An arginine stands on a helix of YxiS, a protein from Bacillaceae, its positive charge right beside a greasy patch of methionine, leucine and isoleucine. This surface is our target, and the binder is a nanobody.

The target sequence: MKDRVIENYQRDEEMMILIFAQWCVNHDLNPVDIYERAYPSQKNNEALKKAIDLTVSKEEADHIPNETLLAALSMFGNEELAFVVSEIKKKG

The starting nanobody: QLQLVESGGGLVQAGGSMRLSCAASRNIRNYEVGWHRQAPGKQRELVAKILLRLIDYADSVKGRFTISRDNTKNTVYLQMNSLKVEDTAVYYCAASSFLSDEVYWGQGTQVTVSS

Co-folded model of the target and the binder:
């Protein structure tokens, strides 16, 4: 039985932001810079700052597939960020 | 398939300590791994979970339980201190990824806290 059936959007959103931040770390990208490309009016995202502190080095994390990140971003309605991420990953 | 095997359960006196282990059959670095418990006649409840450095605890165990992991052993631990009789339950390890809706469960390990 999946715990995610009983929804807590605040917690699940926190996990999505963490996965985004870790994806950036794994690709040697600055998460703040990428986030600001999607949301230029949001300069001080506290959730993102917290998420960055919760990342590990790319050597400690396994790969995060691009498809996994894009699906997570879309699930939480972050289509602008999903678009920026998809453009950074040159069409393969 | 990801397989999870819990160990470390048993009988312990109230106020004591116990460490549970959840050994995974492969790399779980990007998985959200959680400990859940189910007391007789009660619903299964989340106790603690870990994803990268993100850690969360149920209010009932904060300050007493610590979740951690050793990625070199593909193992997640639950250190349980200051145990109470109400901590008596079967403890289950669960892991999930954002790739799918699948949640992988271990078989469970019994923890019994006697007064």
């Amino acid at each position: 039985m999946k715990d995610r059936v009983i929804e807590n959007y605040q917690r699940d959103e926190e996990m999505m932001i963490l996965i985004f931040a870790q994806w950036c770390v794994n690709h040697d990208l600055n998460p703040v810079d990428i986030y600001e490309r999607a949301y230029p009016s949001q300069k001080n995202n506290e959730a993102l700052k917290k998420a960055i502190d919760l990342t590990v080095s790319k050597e400690e994390a396994d790969h995060i597939p691009n498809e996994t990140l894009l699906a997570a971003l879309s699930m939480f309605g972050n289509e602008e960020l999903a678009f920026v991420v998809s453009e950074i990953k040159k069409k393969g | 398939q990801l397989q999870l095997v819990e160990s470390g359960g048993g009988l312990v006196q109230a106020g004591g300590s116990m460490r549970l282990s959840c050994a995974a059959s492969r790399n779980i670095r990007n998985y959200e791994v959680g400990w859940h418990r189910q007391a007789p006649g009660k619903q299964r409840e989340l106790v603690a979970k870990i994803l990268l450095r993100l850690i969360d605890y149920a209010d009932s165990v904060k300050g007493r339980f610590t979740i951690s992991r050793d990625n070199t052993k593909n193992t997640v631990y639950l250190q349980m201190n200051s145990l109470k009789v109400e901590d008596t339950a079967v403890y289950y390890c669960a892991a999930s990824s954002f790739l799918s809706d699948e949640v992988y469960w271990g078989q469970g390990t019994q923890v019994t806290v006697s007064s």

All structures and outcomes here are computed, not measured, so real binding may differ. Numbering runs sequentially along each chain, not by an antibody scheme. Each step alters the working design, the best binder so far.

How does swapping Leu54 to Phe, in the binder's CDR2 loop, affect complex formation? It is predicted to make little difference, so leucine stays. Leucine rests against the target's Arg11, Leu18 and its own Leu54. Phenylalanine meets the target's Gln10, Arg11 and Glu14 in a different pose, suggesting that the ring is accommodated by repositioning the binder.

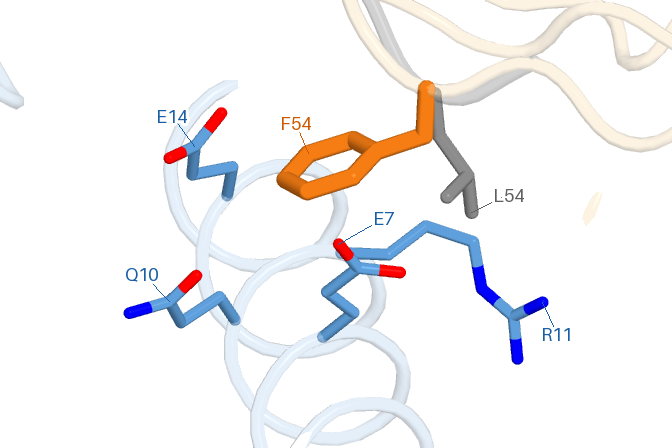
Leu54 to Phe near Gln10, Arg11 and Glu14, with the old binder laid onto the new pose (old side chain gray, new orange, target blue). These views use one predicted model apiece and draw its polar contacts as dashes; some don't hold up in repeat predictions, and the text doesn't count them.

Can Leu54 to Glu out-bind the working design? No, it is predicted to fall far short. The variant finds no reliable pose, plausibly because a charged carboxylate is costly to bury against two target leucines, even with an arginine nearby.

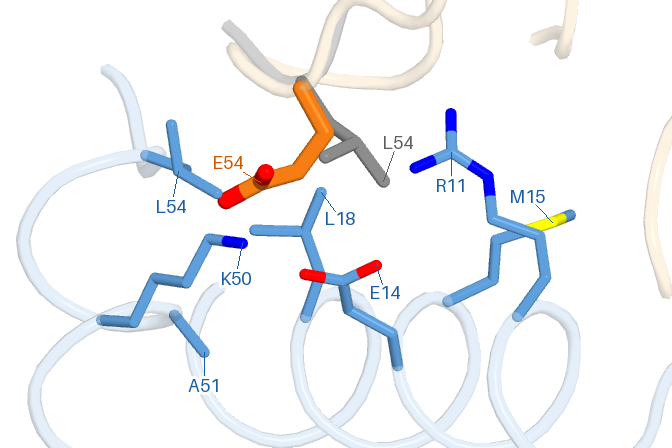
Leu54 to Glu, overlaid on the earlier pose beside target Arg11, Leu18 and Leu54.

Is Asp101 to Ser, in CDR3, expected to raise or lower affinity? Neither, by the prediction, and aspartate stays. Neither side chain holds a steady contact with the target, which may explain the indifference.

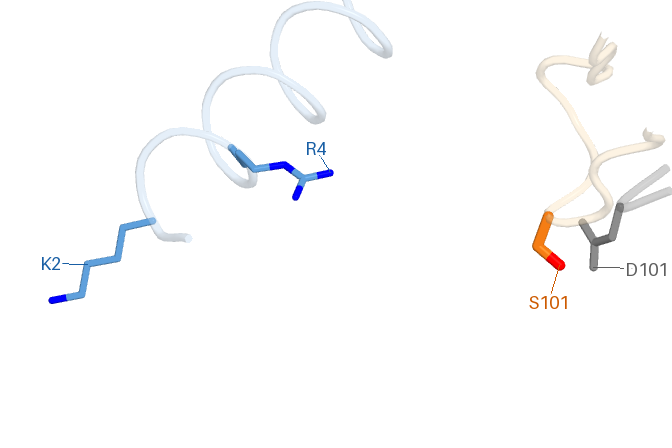
Asp101 to Ser, with target Lys2 and Arg4.

What happens to binding with Asn27 to Tyr, in CDR1? Predicted binding deteriorates. Asparagine hydrogen-bonds to the target's Asp62, whereas tyrosine only leans on it. The binder's Arg29 gains a salt bridge to that aspartate, apparently without making up the loss.

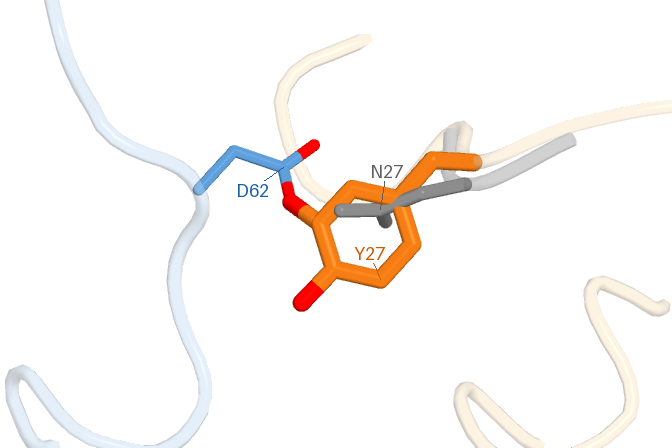
Asn27 to Tyr beside target Asp62.

How does complex formation respond to Leu52 to Thr, in CDR2, together with Asp101 to Asn? It is predicted to be strongly disfavoured, with no dependable pose. Leu52 lies against the target's Leu18, Gln22 and Val56, which a shorter, more polar threonine may cover poorly. Position 101 has no steady contact to lose, though the paired swaps prevent firm blame.

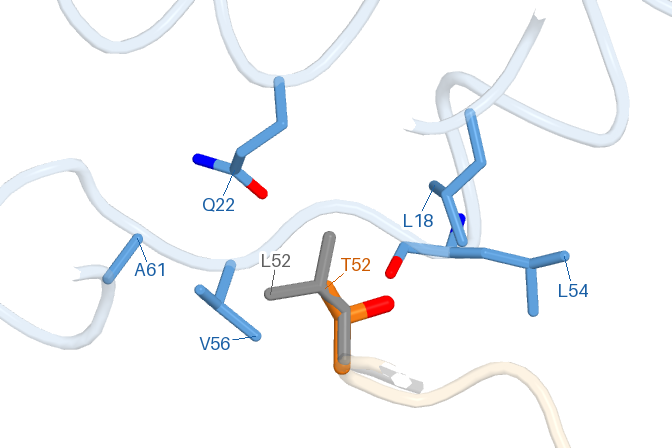
Leu52 to Thr, overlaid on the earlier pose near target Leu18, Gln22 and Val56.

Can Glu32 to Asp plus Leu51 to Val beat the working design? No, predicted binding is far weaker, and the binder cannot be placed with confidence. Glu32 in CDR1 and Leu51 in CDR2 both touch the target's Met15, and Leu51 also reaches its Leu18. Both swaps preserve chemical character while shortening the side chain, so reach may matter here.

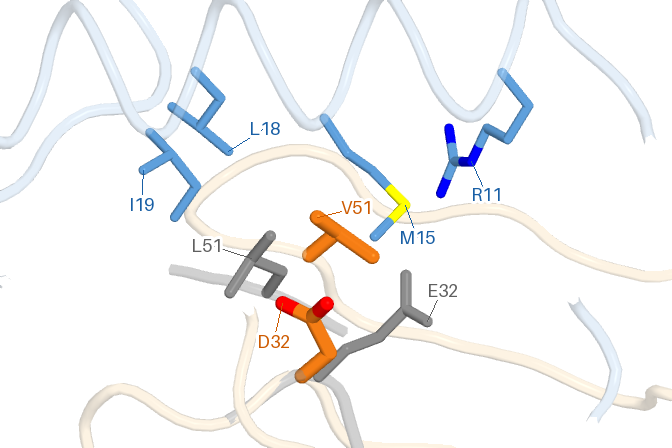
Glu32 to Asp and Leu51 to Val, overlaid on the earlier pose near target Met15 and Leu18.

Should Arg53 to Lys with Ser97 to Leu enhance or reduce affinity? The pair is expected to enhance it, and both join the working design. In CDR2, lysine keeps arginine's backbone hydrogen bond to the target's Leu54 and its packing against that residue and Val56. Position 97, in CDR3, has no steady contact before or after, and the binder's Leu99 leaves the target's Thr68. These contacts do not explain the gain, and neither swap can claim it alone.

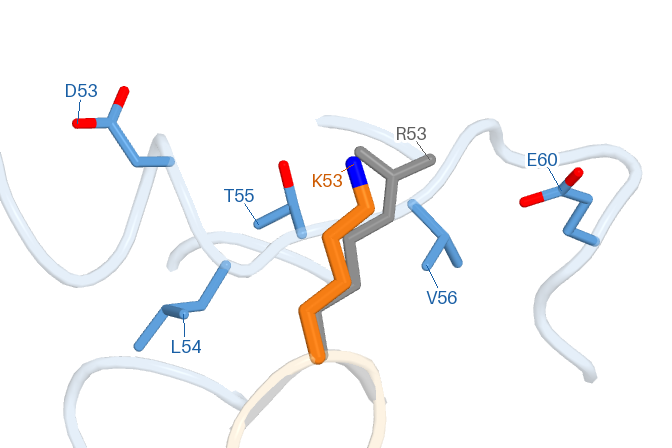
Arg53 to Lys beside target Leu54 and Val56.

What does Leu52 to Phe do to binding? Predicted binding improves greatly, and the swap is carried forward. In the working design, leucine touches the target's Leu18 and Gln22; phenylalanine keeps both and also reaches Val56. Its broad, flat ring probably fills this largely nonpolar spot better. Elsewhere, the binder's Arg29 settles against the target's Glu60 and Ala61, and framework Asn71 gains a hydrogen bond to the Glu60 backbone.

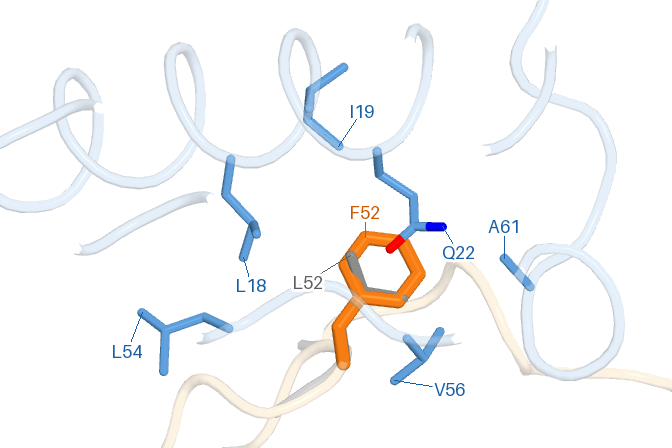
Leu52 to Phe among target Leu18, Gln22 and Val56.

How does Phe52 to Met affect complex formation? It is predicted to be strongly disfavoured. Methionine touches the same three target residues, so the partners alone cannot explain it. A flexible chain may simply be a poor substitute for a rigid aromatic face.

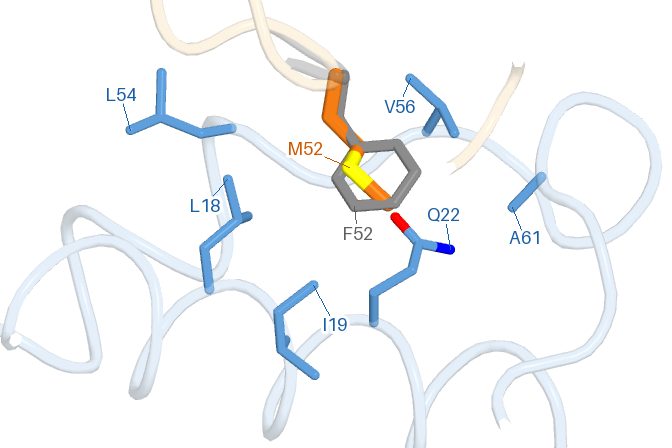
Phe52 to Met among target Leu18, Gln22 and Val56.

Can Asn27 to Tyr, tried in this newer background, out-bind the working design? No, it is again predicted to fall short. Tyrosine only grazes the target's Asp62, and the hydrogen bond disappears. As before, a new salt bridge from the binder's Arg29 seems insufficient compensation.

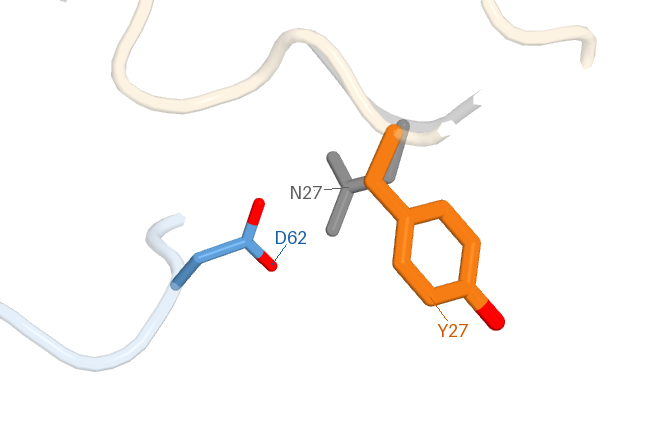
Asn27 to Tyr, with target Asp62.

Is Arg29 to Met with Phe98 to Leu likely to raise or lower affinity? It is expected to lower it. Phe98, in CDR3, nestles among the target's Asp12, Met15, Met16, Ile19, Ala72 and Phe76, while leucine retains only Ile19. In CDR1, position 29 trades the target's Glu60 and Ala61 for Val56, and the binder's Asn27 and Asn30 lose their hydrogen bonds to Asp62. Either swap could be responsible.

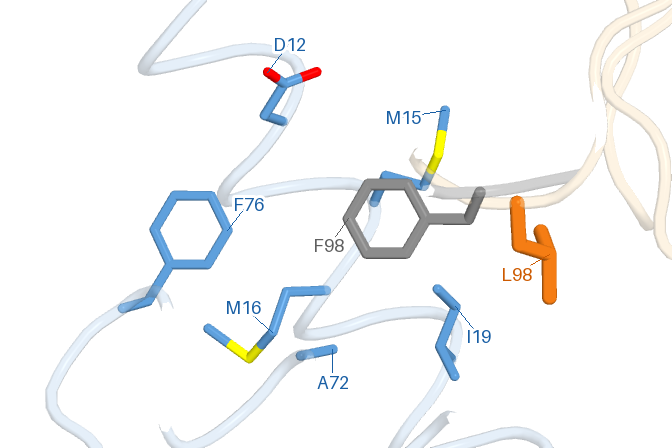
Phe98 to Leu near target Met15, Ile19 and Phe76.

What happens when the binder carries Phe98 to Val alone? Modelled binding weakens. Valine reaches only the target's Met15 and Ile19, and the binder's Leu54 and Asp56 lose hold of the target's Arg11. Being hydrophobic is apparently not enough, as this pocket between helices seems to need bulk too.

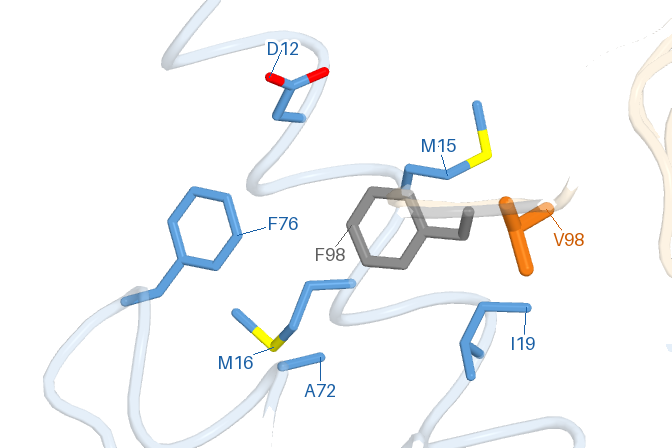
Phe98 to Val near target Met15, Ile19 and Phe76.

How does complex formation fare with Phe98 to Ser and Leu99 to Ile? It is predicted to be strongly disfavoured. Small, polar serine touches only the target's Met15, while isoleucine keeps leucine's contact with the target's Ala72 but loses Met75. The pose shifts, and the salt bridge from binder Glu32 to target Arg11 breaks. Together, the swaps probably loosen CDR3's hydrophobic anchor.

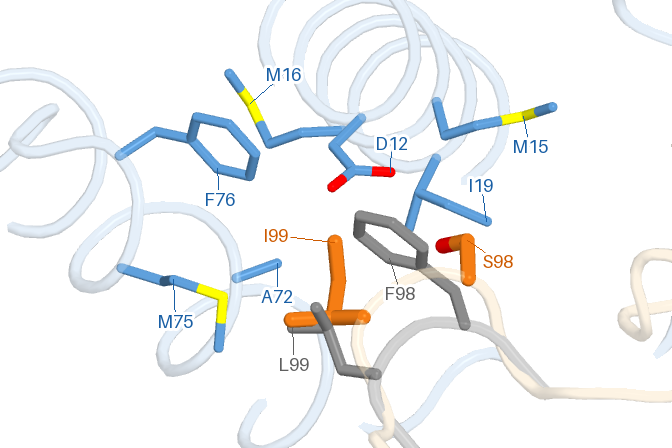
Phe98 to Ser and Leu99 to Ile, with target Met15, Ala72 and Met75.

Can Leu54 to Ile plus Asp56 to Glu, both in CDR2, outdo the working design? No, the pair is predicted to bind less well. Isoleucine keeps the two target leucines but loses Arg11, and glutamate fails to reproduce aspartate's salt bridge to that arginine. Both swaps are conservative, which suggests that geometry matters as well as chemistry.

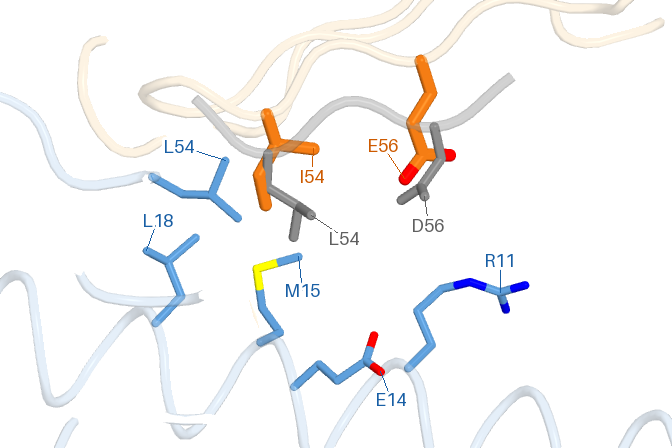
Leu54 to Ile and Asp56 to Glu, with target Arg11, Leu18 and Leu54.

Should Phe52 to Leu with Lys53 to Arg enhance or reduce affinity? A large reduction is expected. Position 53 keeps its contacts, but position 52 loses the target's Val56, and the binder's Asn71 lets go of the target's Glu60 backbone. This mirrors the earlier single swap at 52, pointing to the lost ring without clearing arginine.

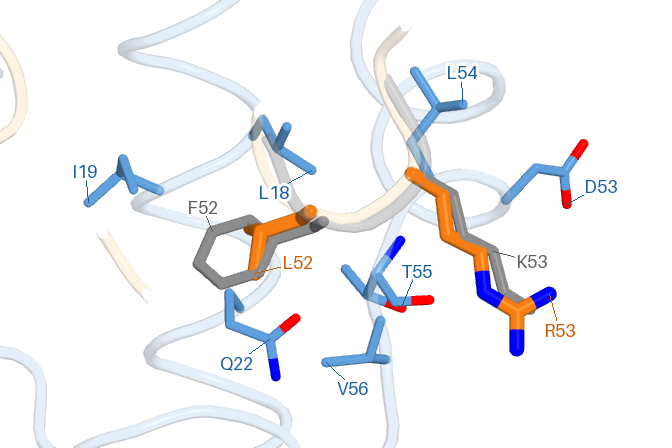
Phe52 to Leu and Lys53 to Arg, with target Leu18, Gln22, Leu54 and Val56.

What becomes of binding with Lys53 to Leu? It is predicted to deteriorate sharply, leaving no trustworthy pose. Lysine's hydrogen bond to the target's Leu54 uses backbone atoms that leucine also has, so the cause is unclear. Lysine and arginine are both long and positive, which may suit this acidic stretch of the target.

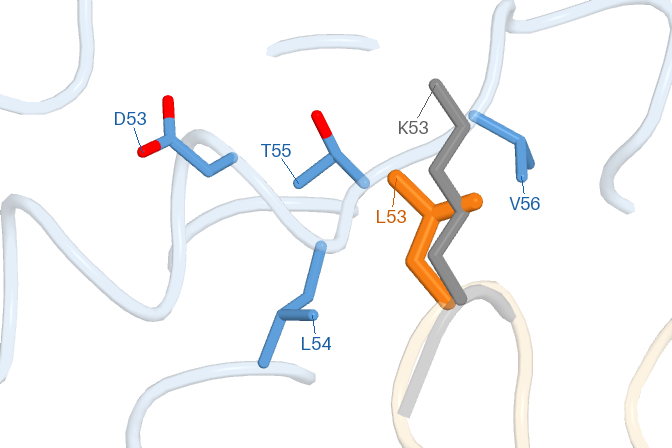
Lys53 to Leu, overlaid on the earlier pose near target Asp53, Leu54 and Val56.

The best design overall carries Leu52 to Phe, Arg53 to Lys and Ser97 to Leu. It is predicted to bind far better than the starting nanobody, with a confidently modelled interface.

Its sequence: QLQLVESGGGLVQAGGSMRLSCAASRNIRNYEVGWHRQAPGKQRELVAKILFKLIDYADSVKGRFTISRDNTKNTVYLQMNSLKVEDTAVYYCAASLFLSDEVYWGQGTQVTVSS

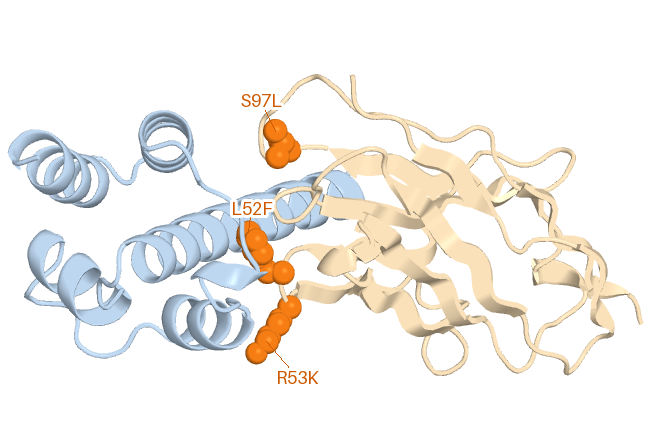
The final complex, with the target pale blue, the binder pale orange and the changed side chains as orange spheres.

So what does YxiS want from a binder? The predictions favour two aromatic anchors: Phe52 against the target's Leu18, Gln22 and Val56, and Phe98 in the pocket around its Met15, Ile19 and Phe76. They favour a long, positive side chain at binder position 53, leucine at 54, and a compact hydrogen-bond donor at 27, where asparagine joins Asn30 in holding the target's Asp62. The binder's Glu32 and Asp56 pair with the target's Arg11, while its own Leu51 and Leu99 add nonpolar packing, though these four are only ever changed in paired swaps.

The same predictions argue against smaller or more flexible replacements for either ring, tyrosine at 27, leucine at 53 and a negative charge at 54.